A leucine on a loop, just past the end of a strand, is the most distinctive residue of this site on a PRC-barrel domain-containing protein from Bacillota. The binder is a 76-residue minibinder that meets it with two helices and the loop between them. All structures and binding outcomes here are computational predictions, and none has been measured.

Target sequence, possibly a single domain of the protein: MIKISDLRVREVINIVDGRRLEPVKDIDLDLTKGYLSALVLPGQNHFFRGFFGREDEIIVPWEKIIKIGVDVILVELGNGV

Starting binder: NEEEEEEEKREDLEFILRLIEKAKRKIRTGGVKKEGARNILGIIASMIENDELPEDFKEIAYSNLAEVYEELEKLQ

Co-folded model of the target and the binder:
């Protein structure tokens, strides 16, 4: 059972680097398969936000959500870098 | 703080309306299966029902969702 109010207020933590990401701003949908496909977060890099715009969003595929907890949402965003 | 709580509820409604509009655009674009789309609309309906929105906000959300259901059922 998903409540929008829960998603919007909880902190998102990337377990790969321990950094706090911005709260969820949107959810992507897969109408072909009939499930929620990703969380959409605002980007953290203010510099790129001002110059590039489209790098303002972080997409968290549903499979990369480790836990939607009472206080926090844990995600595993990989780092090819 | 009544004014702060009201603003939170408006933001919740706006979030749900964006989800509904996103589903609507995807249905209009085509290439969706009715069963998958119905499942998504059902998930959105569950969000509306289970959130603590004021009743008039729920009515707004349900009205928008009903329009999308109607468009989906007209697809061949």
């Amino acid at each position: 059972m998903i409540k929008i109010s829960d998603l919007r207020v909880r902190e998102v933590i990337n377990i790969v680097d321990g950094r706090r990401l911005e709260p969820v701003k949107d959810i992507d949908l897969d109408l072909t398969k009939g499930y929620l496909s990703a969380l959409v977060l605002p980007g953290q890099n203010h510099f790129f936000r001002g110059f590039f715009g489209r790098e303002d969003e972080i997409i968290v595929p549903w499979e990369k959500i480790i836990k939607i907890g009472v206080d926090v949402i844990l995600v595993e965003l990989g780092n090819g870098v | 703080n009544e004014e702060e709580e009201e603003e939170e509820k408006r933001e919740d409604l706006e979030f749900i309306l964006r989800l509904i509009e996103k589903a609507k655009r995807k249905i209009r674009t085509g290439g969706v299966k009715k069963e998958g789309a119905r499942n998504i609309l059902g998930i959105i309906a569950s969000m509306i029902e289970n959130d603590e929105l004021p009743e008039d906000f729920k009515e707004i959300a349900y009205s928008n969702l009903a329009e999308v259901y109607e468009e989906l059922e007209k697809l061949q």

That leucine, target L31, is initially surrounded by binder K26, I27, V32, A37 and I40. The binder's first helix runs from target R8 along the strand carrying D26, D28 and L29, and its second returns past target G34 toward I4 and S5. Each variant is made from the best design so far and compared with it, and mutated positions always belong to the binder.

With D to M at position 51, predicted affinity falls sharply. In the second helix, D51 lies against target K3 and I4 and hydrogen bonds to the I4 and S5 backbone and the S5 side chain. The variant cannot be placed reliably on the target, plausibly because methionine cannot replace the carboxylate as a hydrogen bond acceptor.

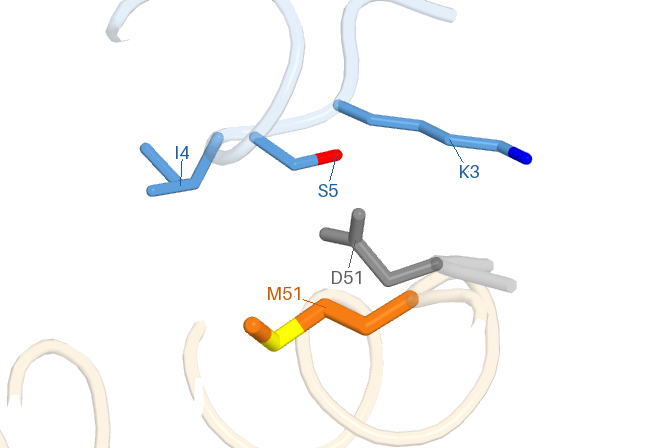
D to M at position 51 beside target K3, I4 and S5, with the old side chain gray, the new one orange and target residues blue. Only one of the repeated predictions is pictured each time, with dashes for its possible hydrogen bonds; the text goes by what most predictions agree on, which may be fewer bonds.

Changing A to I at position 23 leaves predicted affinity about the same. This first-helix alanine only grazes target L29 and L31, whereas isoleucine packs against both. Losses nearby may offset the gain, including the hydrogen bond from binder R18 to the target K25 backbone and the salt bridge from binder K22 to target D28.

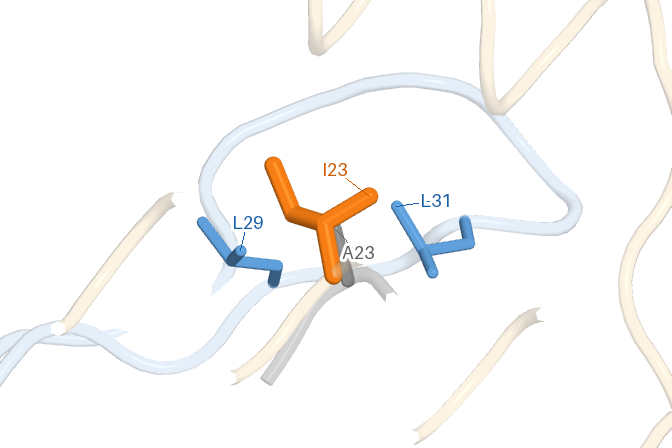
A to I at position 23, with target L29 and L31.

A variant combining A to N at position 23, K to Q at position 33 and G to M at position 36 is predicted to weaken binding. Binder N23 remains marginal, Q33 makes no lasting contact, and M36 settles against target T32, K33 and G34. Despite other gains, binder A37 loses its packing and backbone hydrogen bond with target L31. That loss may matter, but no single mutation can be blamed.

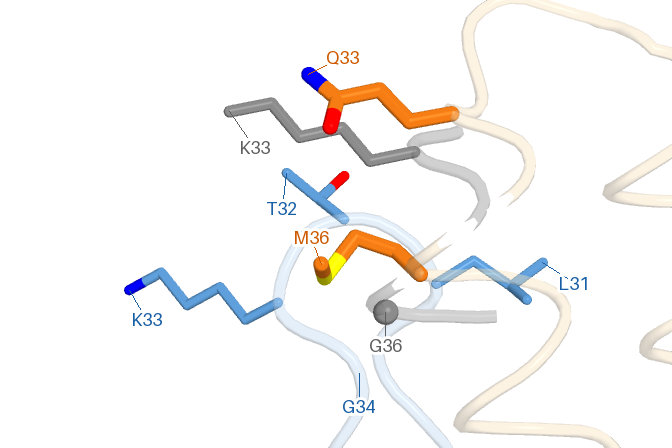
G to M at position 36 and K to Q at position 33, with target L31, T32, K33 and G34.

For A to W at position 37, predicted affinity falls. Both residues pack against target L31 from the second helix, but with tryptophan the backbone hydrogen bond to it disappears, as does the packing of binder I27. The bulky ring probably prevents a close approach to the target loop.

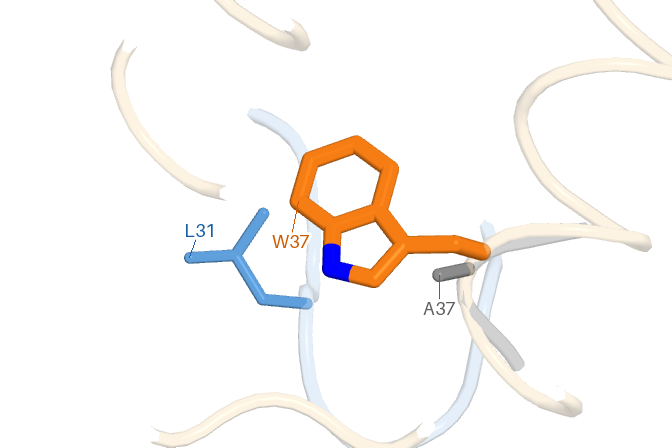
A to W at position 37, beside target L31.

Mutating A to R at position 23 is predicted to weaken binding greatly. Alanine sits just within reach of target L29 and L31, and the arginine variant has no dependable bound arrangement. Since isoleucine is tolerated, the likely difficulty is fitting a long, charged side chain beside these leucines.

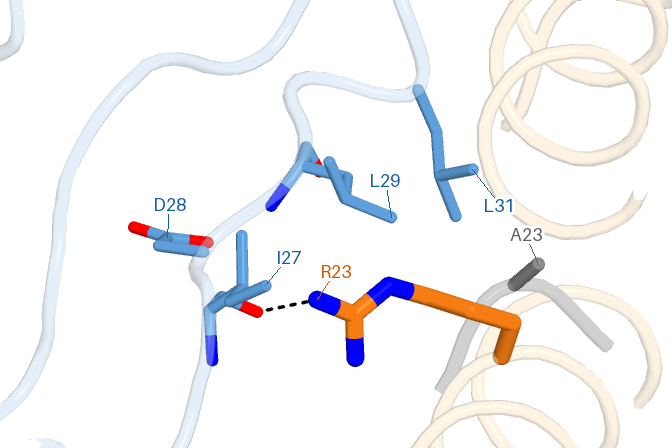
A to R at position 23, with target I27, D28, L29 and L31.

With G to I at position 36, predicted affinity falls steeply. Glycine skims the target loop from L31 to G34, and the variant yields no trustworthy model of the complex. A branched side chain may crowd this spot more than the flexible methionine of the earlier combination.

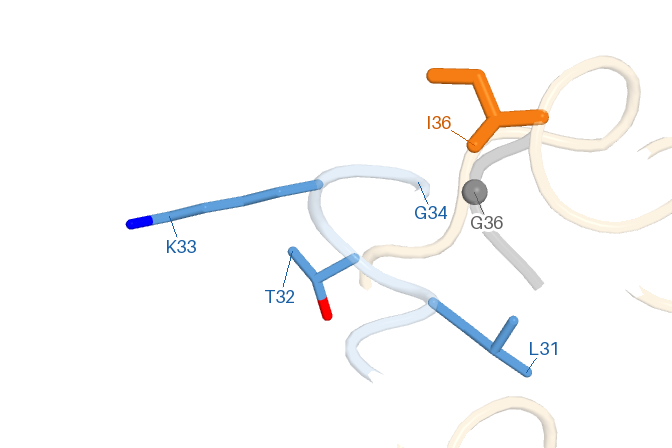
G to I at position 36, facing target L31, T32, K33 and G34.

The mutation I to W at position 43 is predicted to weaken binding. From the second helix, isoleucine brushes target G34 and L36, while tryptophan rests against L36. Contacts form elsewhere too, but hydrogen bonds from binder N39 to the target G34 backbone and from binder D51 to the target S5 side chain vanish, suggesting that the ring displaces the helix.

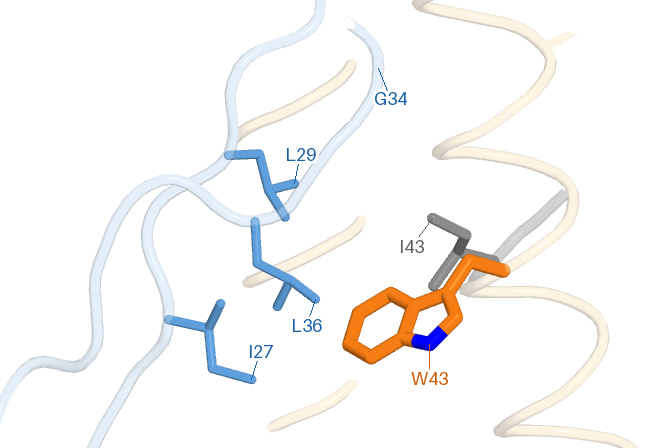
I to W at position 43, with target I27, L29, G34 and L36.

On changing K to I at position 22, predicted affinity falls. This first-helix lysine forms salt bridges with target D26 and D28 and hydrogen bonds to the target I27 backbone. Isoleucine keeps only the packing against target L29. Binder K26 now pairs with target D28, apparently without making up the loss.

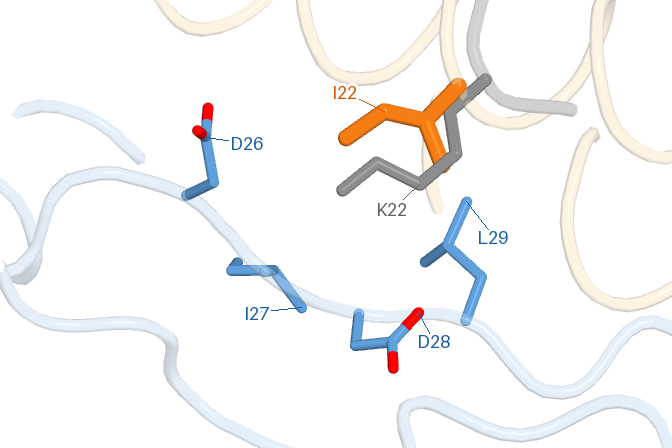
K to I at position 22, along target D26, I27, D28 and L29.

Predicted affinity holds steady with S to K at position 46. Serine in the second helix scarcely reaches target M1, and lysine finds no stable partner, as expected of a peripheral position.

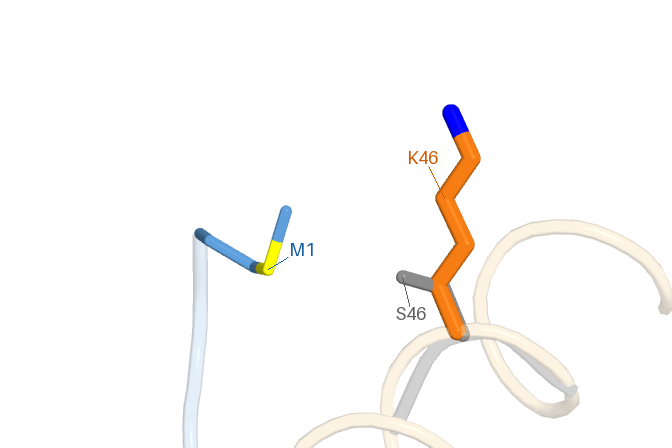
S to K at position 46, near target M1.

The mutation N to D at position 50 makes little difference to predicted binding. Either side chain lies against target M1, so the added charge seems tolerated, although neighboring binder D51 loses its hydrogen bond to the target S5 side chain.

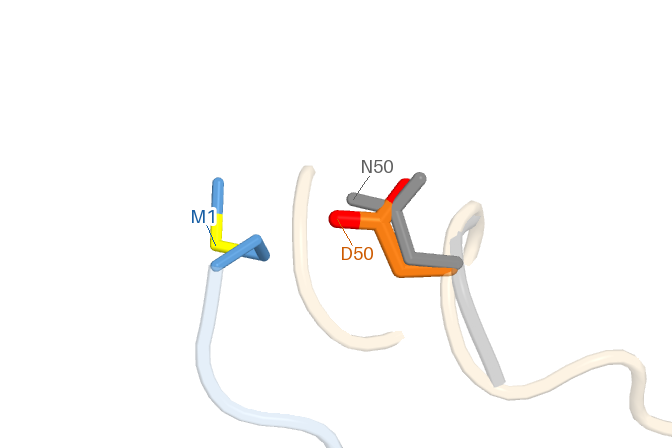
N to D at position 50, with target M1.

With E to L at position 11, predicted affinity rises. In the first helix, a salt bridge to target R8 gives way to packing against that residue. Arginine offers a hydrocarbon stem as well as a charge, and with binder D12 already pairing with the charge, a nonpolar neighbor may be more useful. L11 is the first mutation carried forward.

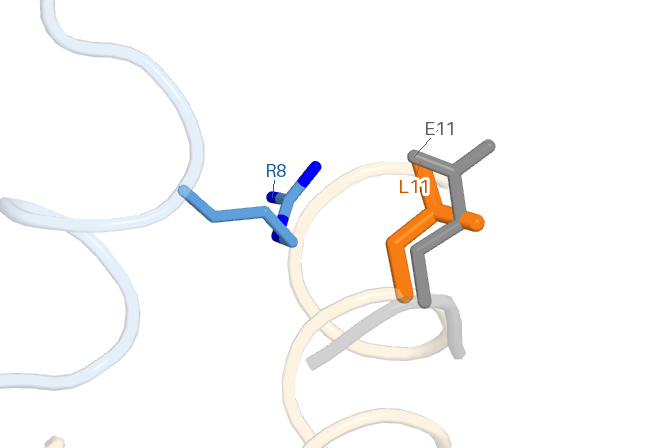
E to L at position 11, beside target R8.

Changing I to A at position 40 leaves predicted affinity roughly level. Alanine retains contact with target L29 and L31 but gives up G34 and Y35. Binder I43 now packs against target L29 and Y35, which may compensate. The best design so far keeps isoleucine.

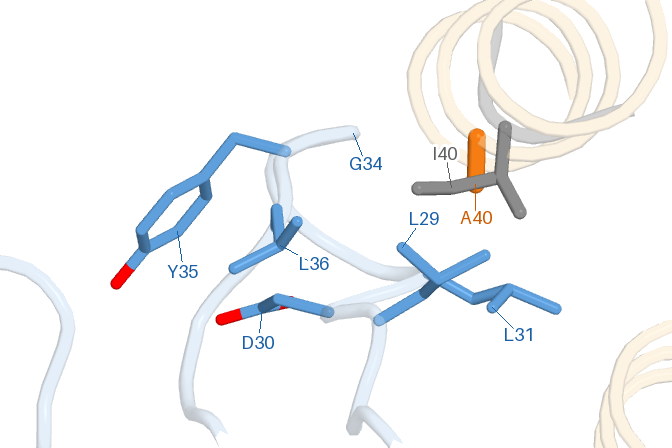
I to A at position 40, with target L29, L31, G34 and Y35.

For L to M at position 19, predicted binding is essentially unchanged. Both side chains reach from the first helix to target I27, which seems to accept either hydrophobic shape. Leucine stays.

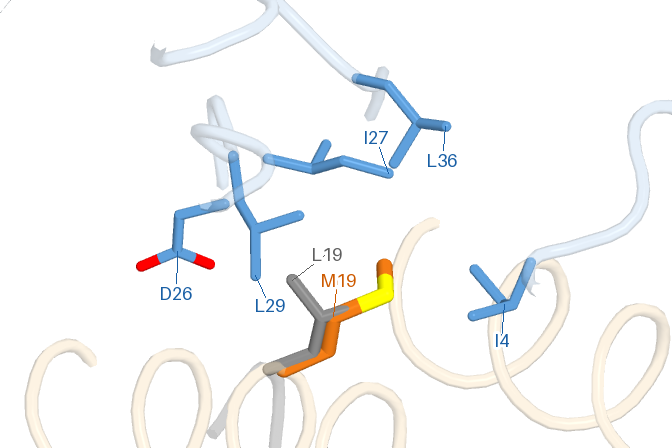
L to M at position 19, with target I4, I27, L29 and L36.

Mutating F to M at position 15 is predicted to strengthen binding. Phenylalanine spans target I4, R8 and V24 through I27, while methionine touches only I4, R8 and K25. Elsewhere, binder D12 gains packing with target I4, binder M47 with target L36, and binder N50 hydrogen bonds to the target I2 backbone. A slimmer, flexible residue in the first helix may let both helices settle better. M15 is carried forward.

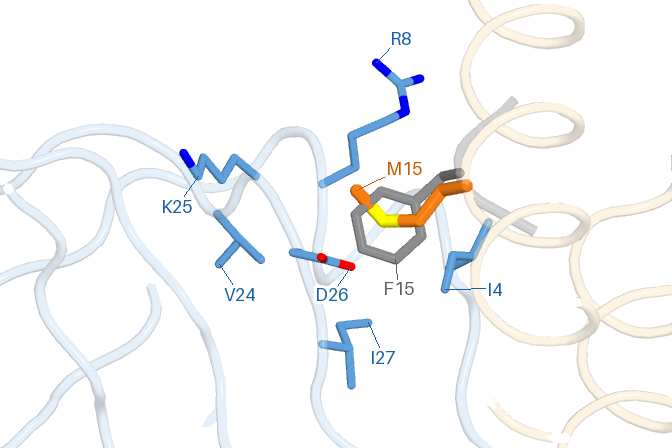
F to M at position 15, with target I4, R8 and V24 through I27.

With K to T at position 33, I to V at position 40 and M to F at position 47 together, predicted affinity rises. Where lysine hardly met the target, binder T33 packs against target T32 and hydrogen bonds to the L31 and T32 backbone, and binder G31 also bonds to T32. Binder V40 preserves isoleucine's contacts, while F47 adds target K3 to methionine's partners I2, I4 and L36. Closer loop pairing and fuller packing could both contribute, but their effects cannot be separated. All three mutations are kept.

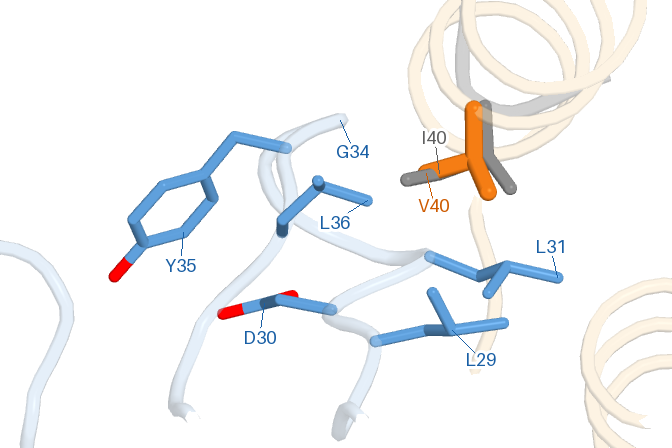
I to V at position 40, with target L29, L31, G34 and Y35.

The mutation N to Y at position 50 has little effect on predicted affinity and is not kept. Tyrosine maintains packing with target M1 but loses the hydrogen bond to the target I2 backbone, which therefore appears dispensable.

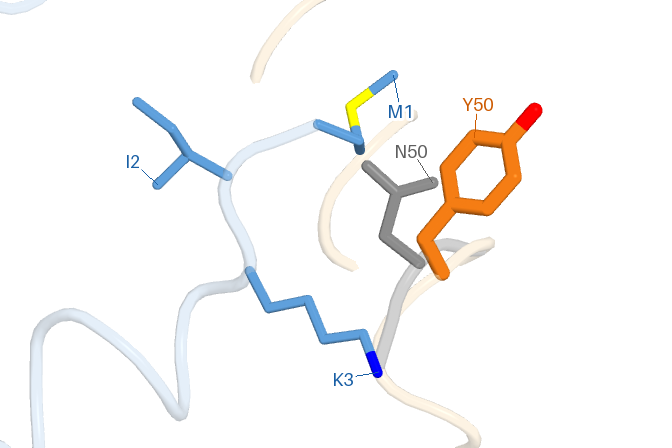
N to Y at position 50, near target M1, I2 and K3.

Changing I to R at position 27 is predicted to weaken binding. This first-helix isoleucine packs against target L31, which arginine only brushes. Binder A37 also loses its packing there, and target D28 switches partners from binder K22 to K26. A charged residue probably loosens the hydrophobic enclosure of the leucine.

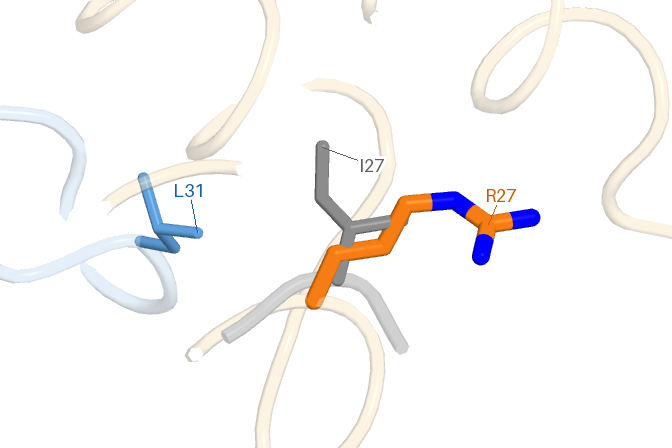
I to R at position 27, beside target L31.

With V to A at position 32, predicted affinity stays about the same. Alanine in the binder loop still packs against target L31, now joined by binder A23, though binder G31 loses its hydrogen bond to target T32. A smaller nonpolar residue seems sufficient, but valine is retained.

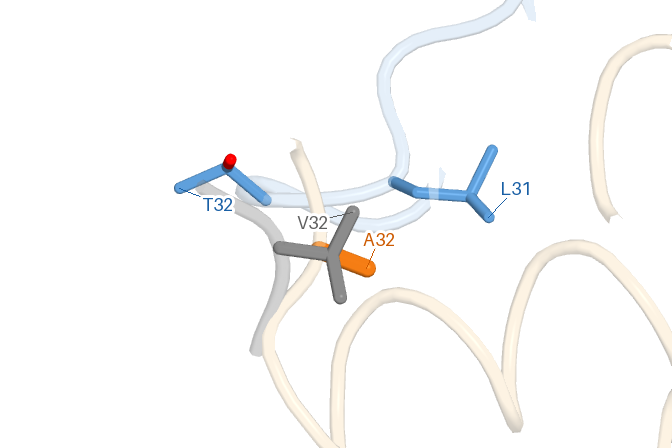
V to A at position 32, with target L31 and T32.

The best design overall carries L11, M15, T33, V40 and F47, and its predicted affinity is far above that of the starting binder.

Final binder: NEEEEEEEKRLDLEMILRLIEKAKRKIRTGGVTKEGARNVLGIIASFIENDELPEDFKEIAYSNLAEVYEELEKLQ

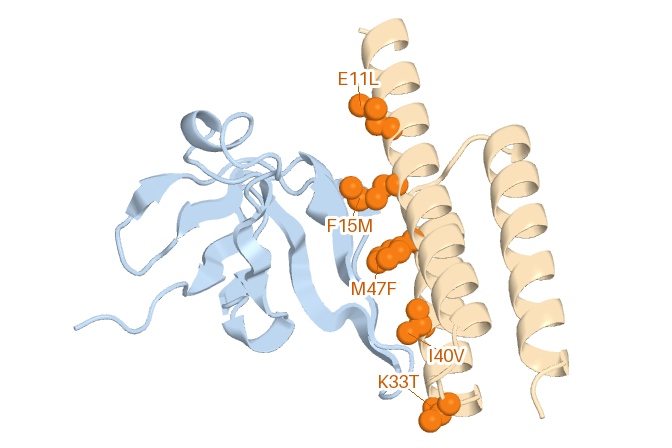
The final complex, with the target pale blue, the binder pale orange and side chains that differ from the start as orange spheres.

The predictions favor a binder that encloses target L31 with nonpolar residues at positions 27, 32, 37 and 40 while hydrogen bonding to the backbone of its loop. Glycine at 36 and alanine at 37 suit this close approach, and threonine at 33 is favored in combination with valine at 40 and phenylalanine at 47. Along the target strand, they favor lysine at 22 for the aspartates and leucine or methionine at 19 for target I27. Around target I4, S5 and R8, they favor leucine at 11, methionine at 15 and a hydrogen-bonding aspartate at 51, while positions 46 and 50 tolerate the changes tried. They argue against arginine at 23 or 27, isoleucine at 36, tryptophan at 37 or 43, and hydrophobic replacements for binder K22 or D51.